# Antibody mutations at the surface of a Thiocapsa acyl carrier protein

The target was an acyl carrier protein from Thiocapsa: MIKAVNIDTLSACIKELFPDAADVIIGSETLLDDIPGWDSMSAVNLQTYLATAFGVTTPEEMLSSETSVGEIIEQIRNG

The starting antibody Fv, numbered sequentially along each chain: VH: EVQLVQSGAEVKKPGESLKISCKGSGYDFTEGRIGWVRQMPGKGLEWMGFINPQDSKINYAPSFQGQVTISADKSISTAYLQWSSLKASDTAMYYCARGNPFGRAGVLASWGQGTLVTVSS VL: DIQMTQSPSSLSASVGDRVTITCRASQSISKFLAWYQQKPGKAPKLLIYAASTLQSGVPSRFSGSGSGTDFTLTISSLQPEDFATYYCQQVFERPLTFGQGTKVEIK

Modelled complex:
């Protein structure tokens, strides 16, 4: 099922992919590198998960340590 | 409108402590990281680090790790940059700036006016 | 760390000239580059982000291009108020390094 993208739905997706982040407050300014469990393989995993959850493709190079959750939302909304 | 107002210029001696401030207004202070940028006299810009005011998580540039302390008090919409023992080489202009809360966080869209710190005997 | 190298270090130009400033990254930063203008005694001002997106309120004579390692800032018709130092900054990965700056002087 394709979900509407917002901070709540994206946060839920991140916590599914990164269970150690269950207690982390995820806001629009949260950086990917700040998520417990983020590593060099995470960009590919997140890209795949975003495609499944929201029906969109993000370039892998866009998903770096300095990418914010808010940037991901805007990319998905604006294509 | 987004405004960042910094504390006034400081003249200090080596070995003294100092805490300078950056007060945000016109927006939700917890939205957007606050970065600190040093500009030594006649030199370029150096990213020192930033803080997320929402959770107080700090990221320092390696060359500033252990040299300064970045902090924030979101109840008064203020970020701080602090030295425990100033050196003459700390003489510089220090800017705070707000990162983009909805895009690439390192992009510094709003800047404070700067705080000149002069450290001399 | 990603090093950012600007060229030239300084230039002199006349009002109305087309001015081009380049910035090279030591490794690919995709399009995650910002340009800032700093006038003497003033805080820097964001001009361009994401390599080519103009910040709100910035005159259309400013433009940016590039991706990967090579980026340019262009001023299509230099104005007297464009006397300033220009900095690029990579925002791809920490530490978020700046170029050394390019000083633009008006003849």
């Amino acid at each position: 099922m394709i979900k509407a993208v917002n901070i709540d739905t994206l946060s839920a997706c991140i916590k599914e992919l990164f269970p150690d982040a269950a207690d982390v407050i995820i806001g629009s300014e949260t950086l990917l590198d700040d998520i417990p469990g983020w590593d060099s393989m995470s960009a590919v995993n997140l890209q795949t998960y975003l495609a499944t959850a929201f029906g969109v493709t993000t370039p892998e190079e866009m998903l770096s340590s300095e990418t914010s959750v808010g940037e991901i939302i805007e990319q998905i909304r604006n294509g | 409108e987004v405004q960042l107002v910094q504390s006034g210029a400081e003249v200090k001696k080596p070995g003294e402590s100092l805490k300078i401030s950056c007060k945000g207004s016109g927006y939700d202070f917890t939205e957007g990281r606050i970065g600190w940028v040093r500009q030594m006299p006649g030199k370029g810009l150096e990213w020192m680090g930033f803080i997320n005011p929402q959770d107080s998580k700090i990221n320092y540039a390696p060359s500033f790790q252990g040299q300064v302390t970045i902090s924030a008090d979101k109840s008064i919409s203020t970020a701080y940059l602090q030295w425990s023992s100033l050196k003459a080489s700390d003489t510089a202009m220090y800017y705070c700036a707000r990162g983009n809360p909805f895009g690439r966080a390192g992009v510094l869209a709003s800047w404070g006016q700067g705080t000149l710190v002069t450290v001399s005997s | 760390d990603i090093q950012m190298t600007q060229s030239p270090s300084s230039l002199s130009a006349s009002v109305g000239d087309r001015v081009t400033i380049t910035c090279r990254a030591s490794q690919s930063i995709s399009k995650f580059l910002a340009w800032y203008q700093q006038k003497p005694g003033k805080a820097p001002k964001l001009l361009i982000y994401a390599a080519s997106t103009l910040q709100s309120g910035v005159p259309s004579r400013f433009s940016g291009s590039g991706s990967g390692t090579d980026f340019t800032l262009t001023i299509s018709s230099l104005q007297p108020e464009d006397f300033a130092t220009y900095y690029c900054q990579q925002v791809f990965e920490r530490p978020l390094t700046f170029g050394q700056g390019t000083k633009v002087e008006i003849k």

All structures and binding changes described here were computed from a model of each variant's interface, not measured.

## The VH loops

The first trial put glutamine in place of VH Gly103, in CDR-H3, and predicted affinity rose sharply. The starting design could not be placed reliably on the target, whereas this one could. Gln103 only grazed target Ser68 and Glu71, too little to explain the gain, though replacing a flexible glycine may have steadied the loop. This variant became the running best.

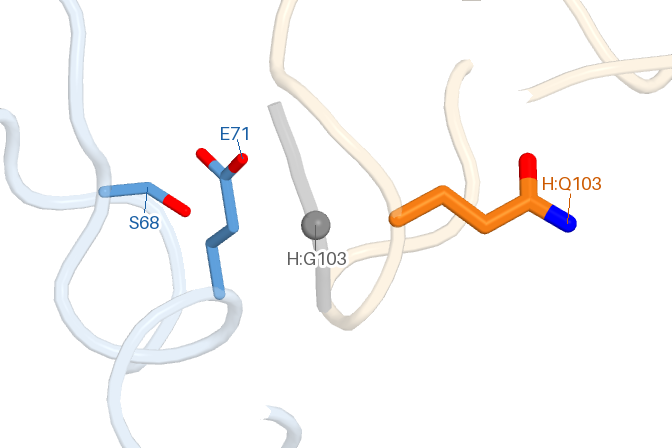
Glutamine in place of VH Gly103 near target Ser68 and Glu71, with the old residue gray, the new one orange and target residues blue. The close-ups each come from a single predicted structure, whose polar contacts are dashed; the discussion ignores those that don't recur across predictions.

Tyrosine in place of VH Gln54, in CDR-H2, left predicted affinity about the same. The glutamine had brushed target Ile25 and Gly27. The ring rested against both, and VH Asn52 gained packing with target Glu29, but the closer fit brought no clear benefit. Gln54 stayed.

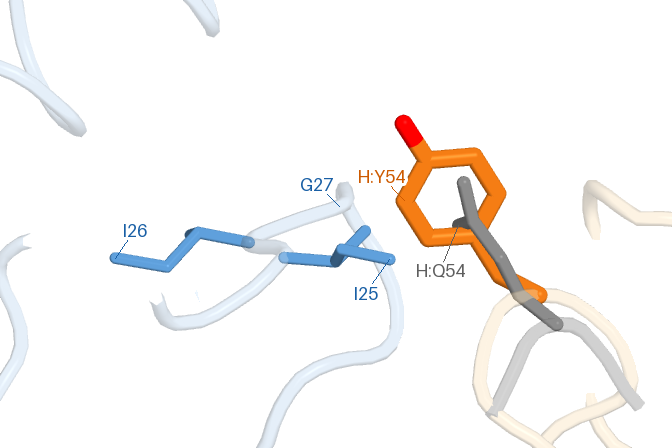
Tyrosine in place of VH Gln54, with target Ile25, Ile26 and Gly27.

## The VL loops at target Glu61

The third trial combined tyrosine in place of VL Ser30 (CDR-L1) with tryptophan in place of VL Phe92 (CDR-L3), and predicted affinity was higher. Ser30 had hydrogen-bonded to target Glu61, and Phe92 had skimmed target Glu66. Both new rings lay against Glu61, whose side-chain carbons offer a surface for packing, and Trp92 also reached target Ser64.

Elsewhere, VH Gln54 gained hydrogen bonds to target Ser28 and the Glu29 backbone, VH Asn52 packed against Glu29, and VL Glu93 lost its packing with Glu66. Both mutations were carried forward, their separate contributions unknown.

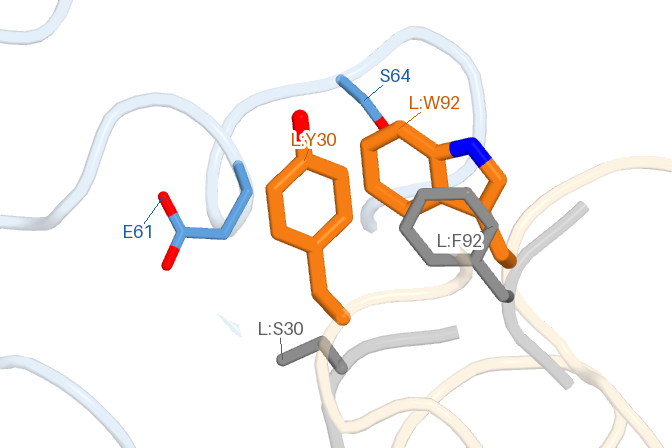
Tyrosine in place of VL Ser30 and tryptophan in place of VL Phe92, with target Glu61 and Ser64.

## CDR-H1, CDR-H2 and their neighbors

With asparagine in place of VH Asp55, predicted affinity was essentially unchanged. Neither residue made lasting contact with the target, although VH Arg33 lost a salt bridge to target Asp34. The mutation was set aside.

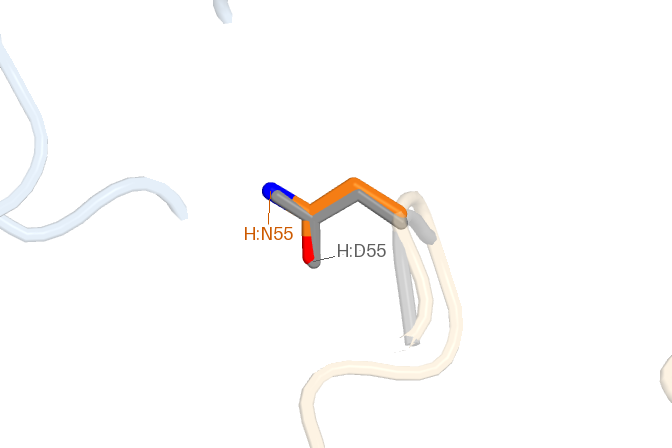
Asparagine in place of VH Asp55, with no target residue close enough to draw.

Aspartate in place of VH Gly32, together with isoleucine in place of VH Phe50, was predicted to weaken binding greatly. Gly32's backbone had hydrogen-bonded to target Glu29, and Phe50 had lightly touched target Leu31; neither replacement held a contact. VH Arg33 and Asn52 lost interactions with Glu29, and VH Glu31 lost a hydrogen bond to target Ser28, although VH Pro101 gained contacts. An added acid near Glu29 may have been repelled, but the isoleucine could share the blame. Both were dropped.

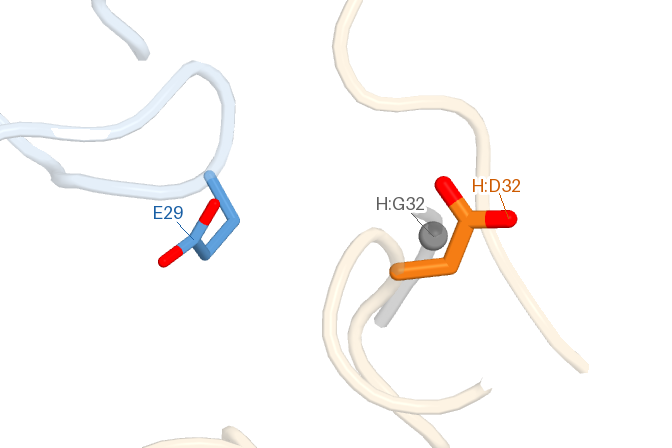
Aspartate in place of VH Gly32, with target Glu29.

Next came histidine in place of VH Arg33 and serine in place of VH Arg104, and predicted affinity fell steeply. Arg33 had formed salt bridges with target Glu29 and Asp34, hydrogen-bonded to the Glu29 backbone and packed against Leu31. In CDR-H3, Arg104 had paired with target Glu71, hydrogen-bonded to Thr67 and leaned on Glu66. The variant had no reliable binding position, plausibly because two long, positive side chains had been removed from an interface rich in acids. The arginines stayed.

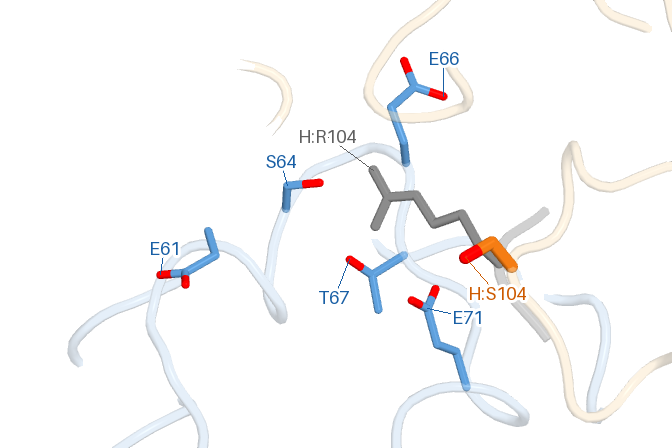
Serine in place of VH Arg104, laid onto the earlier design's pose, with target Glu61, Ser64, Glu66, Thr67 and Glu71.

## Across the VH and VL surfaces

The seventh trial placed asparagine at VH Asp55 again, with lysine in place of VH Asn100 and tyrosine in place of VL Phe32. Predicted affinity rose. Asn55 still made no lasting contact, and Lys100 lost the asparagine's faint touch on target Glu29. Where Phe32 had packed against target Glu61 and Met62, Tyr32 only brushed them and Glu71. VH Phe102 gained packing with target Ser28, while VL Trp92 lost Ser64.

These contacts do not explain the gain. A more positive binder might suit this acidic target, though Asn55 alone had made no clear difference. All three mutations entered the running best.

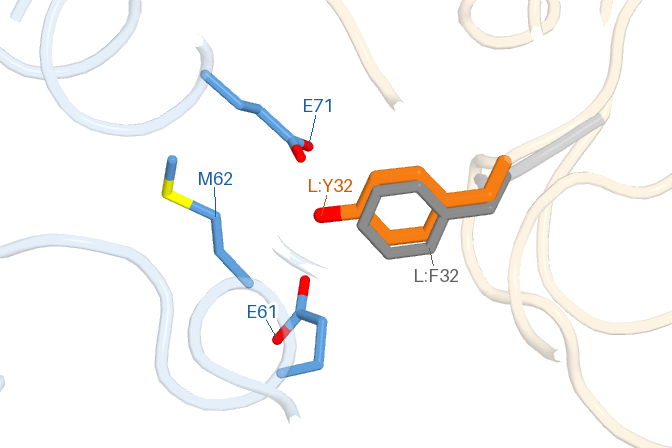
Tyrosine in place of VL Phe32, with target Glu61, Met62 and Glu71.

Lysine in place of VH Asn59, lysine in place of VH Arg104 and valine in place of VH Ala105 together made predicted affinity much lower. Lys59 added salt bridges to target Asp33 and Asp34, and both it and Val105 packed against Leu31, which their predecessors had only grazed. Lys104 kept the Glu71 salt bridge but lost Thr67 and Glu66, and VH Phe102 came off target Ile73. Lysine may have been a poor substitute for arginine's broad, hydrogen-bonding tip, although this trial did not isolate it. None was kept.

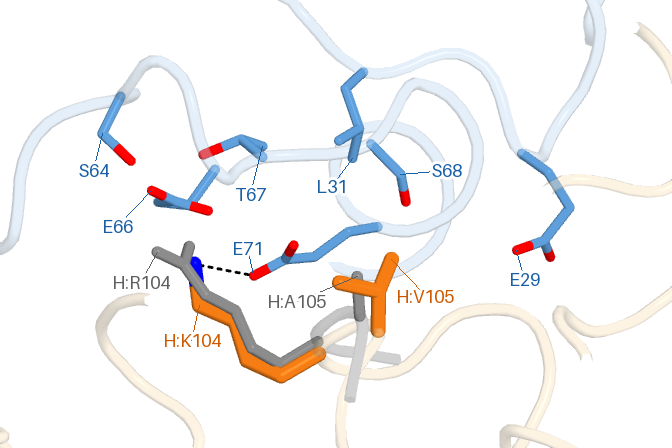
Lysine in place of VH Arg104 and valine in place of VH Ala105, with target Glu29, Leu31, Glu66, Thr67 and Glu71 among the residues drawn.

## The target's Gly27 to Glu29 loop

Tyrosine in place of VH Gln54 was tried again, and predicted affinity fell. In the running best, Gln54 packed against target Gly27 and Glu29 and hydrogen-bonded to Ser28 and to the backbone of Ser28 and Glu29. Tyrosine offered only packing with Ile25 and Gly27, and was rejected. The same swap had been neutral in the second trial, probably because the glutamine then had no such bonds to lose.

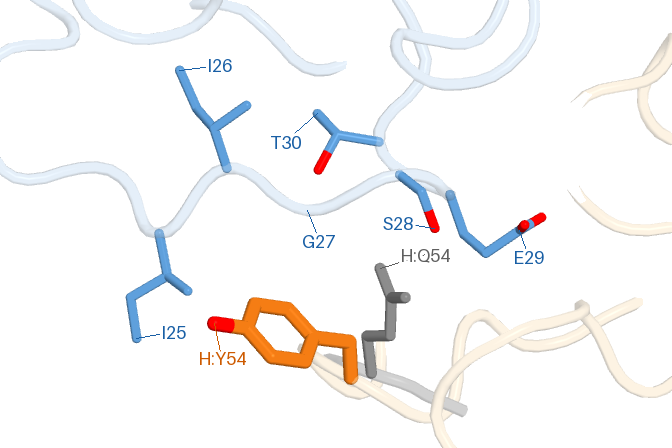
Tyrosine in place of VH Gln54, with target Ile25 through Thr30.

Predicted affinity dropped sharply with isoleucine in place of VH Gln54 and tyrosine in place of VH Arg104. No dependable arrangement of the complex emerged. Isoleucine's side chain cannot hydrogen-bond to the Ser28 loop, and tyrosine cannot form a salt bridge with Glu71, so either loss could have mattered. Both were discarded.

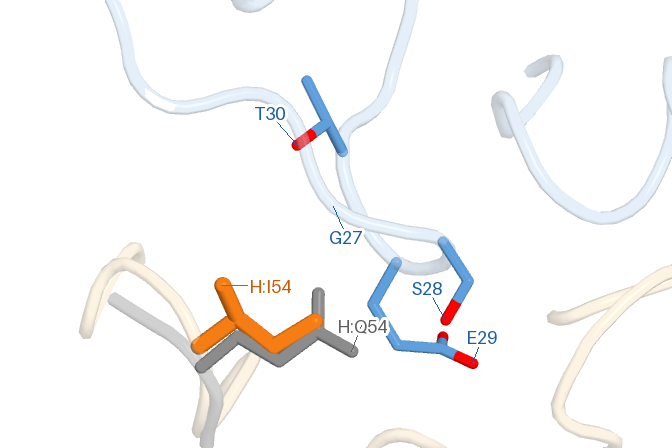
Isoleucine in place of VH Gln54, laid onto the earlier design's pose, with target Gly27, Ser28, Glu29 and Thr30.

## The helix at target Gly70 and surrounding contacts

The eleventh trial used aspartate in place of VH Gln54, lysine in place of VH Phe102 and leucine in place of VL Trp92. The set was predicted to weaken binding severely. Asp54 held no contact, and VH Gly32 and Asn52 lost their hydrogen bonds to target Glu29. Phe102 had covered target Ser28, Gly70 and Ile73; Lys102 instead paired with Glu74, close to the like charge of target Arg77. Leu92 gave up the packing on Glu61. New contacts from VH residues 103 to 105 evidently did not compensate, and the running best stood.

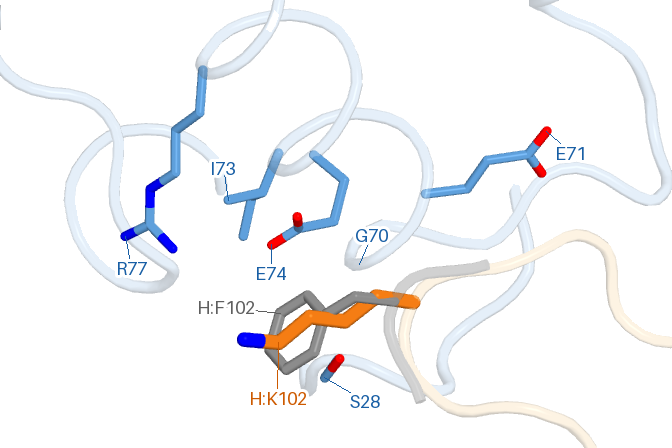
Lysine in place of VH Phe102, with target Ser28, Gly70, Glu71, Ile73, Glu74 and Arg77.

Predicted affinity was lower with threonine in place of VH Asn52, lysine in place of VH Phe102 and alanine in place of VL Glu93. Thr52 still packed against target Glu29, but both position 52 and VH Gly32 lost their hydrogen bonds to it. Lys102 bonded to Glu29 through its backbone and retained Gly70, while losing Ser28 and Ile73. Ala93, like the glutamate, just skimmed target Glu66. Despite new hydrogen bonds from VH Asn55, Gln103 and Arg104, the set was not kept.

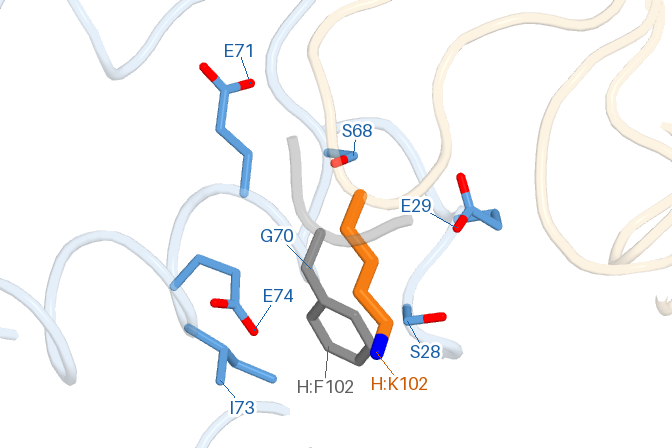
Lysine in place of VH Phe102, with target Ser28, Glu29, Ser68, Gly70, Glu71, Ile73 and Glu74.

Asparagine in place of VH Gly32, paired with lysine in place of VL Tyr32, brought a large fall in predicted affinity. The model could not settle on a bound position. Gly32 had bonded to target Glu29, while Tyr32 had made only light contacts around Glu61. As in the fifth trial, there may have been little room for a side chain at VH position 32, though neither trial tested it alone. Both mutations were dropped.

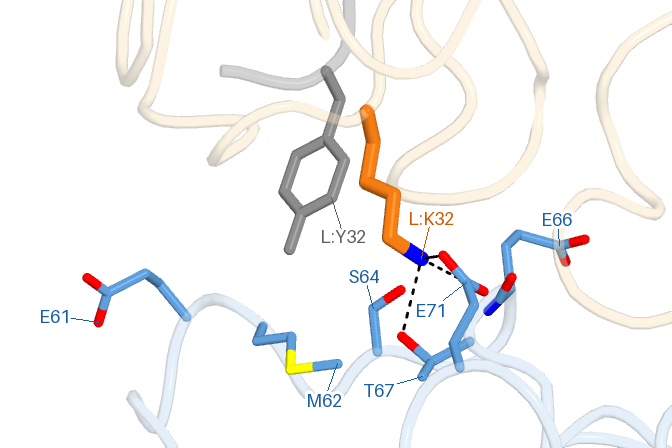
Lysine in place of VL Tyr32, with target Glu61, Met62, Ser64, Glu66, Thr67 and Glu71.

Arginine in place of VH Phe102, on its own, was predicted to weaken binding. It kept the packing on target Gly70 and added a salt bridge to Glu74, but lost Ser28 and Ile73. Along with the lysine variants, this suggested that a ring covering this uncharged patch was worth more than another positive charge. Phe102 stayed.

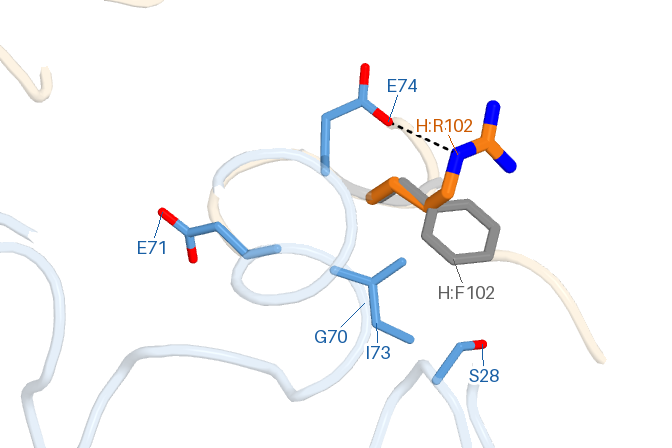
Arginine in place of VH Phe102, with target Ser28, Gly70, Glu71, Ile73 and Glu74.

## The acids at target Asp33 and Glu66

With asparagine in place of VH Arg104 and tryptophan in place of both VL Tyr30 and VL Arg94, predicted affinity was far lower. The variant could not be positioned with confidence. Arg94, in CDR-L3, had formed salt bridges with target Asp33 and Glu66, Arg104 had held Glu71, and Tyr30 had rested on Glu61. Losing both positive charges was a plausible cause, though the larger ring at position 30 may have contributed. None was carried forward.

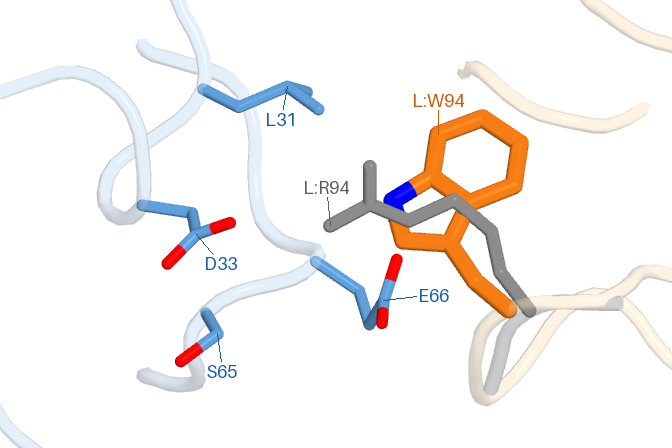
Tryptophan in place of VL Arg94, laid onto the earlier design's pose, with target Leu31, Asp33, Ser65 and Glu66.

## What this target wants from a binder

The best design came from the seventh trial and carried VH Asn55, Lys100 and Gln103 with VL Tyr30, Tyr32 and Trp92. Its predicted affinity was far higher than at the start, although the modelled interface was only moderately certain.

Its sequences: VH: EVQLVQSGAEVKKPGESLKISCKGSGYDFTEGRIGWVRQMPGKGLEWMGFINPQNSKINYAPSFQGQVTISADKSISTAYLQWSSLKASDTAMYYCARGKPFQRAGVLASWGQGTLVTVSS VL: DIQMTQSPSSLSASVGDRVTITCRASQSIYKYLAWYQQKPGKAPKLLIYAASTLQSGVPSRFSGSGSGTDFTLTISSLQPEDFATYYCQQVWERPLTFGQGTKVEIK

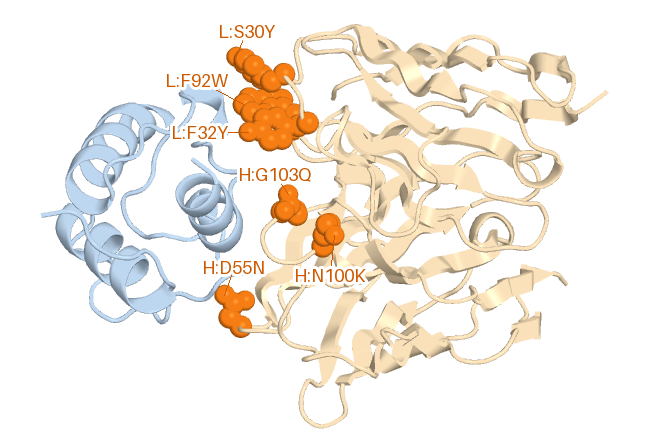
The final complex, with the target pale blue, the binder pale orange and side chains that differ from the start as orange spheres.

The predictions favored long, positive side chains facing the target's acids: VH Arg33 at Glu29, VH Lys57 at Asp34, VH Arg104 at Glu71, and VL Arg94 at Asp33 and Glu66. Every variant lacking Arg104 fared much worse, though each carried other mutations too.

At the target's Ser28 and Glu29 loop, they favored hydrogen bonds from the amides of VH Asn52 and Gln54 and from the backbone of a small VH Gly32. Aromatic rings suited two other spots: VH Phe102 over target Ser28, Gly70 and Ile73, and VL Tyr30 and Trp92 against target Glu61. Glutamine at VH position 103 gave the one large gain despite little direct contact.

The predictions argued against replacing the interface arginines, adding acids or bulk beside target Glu29, and trading Phe102's packing for a salt bridge. Even on this acidic target, positive charge was not favored everywhere.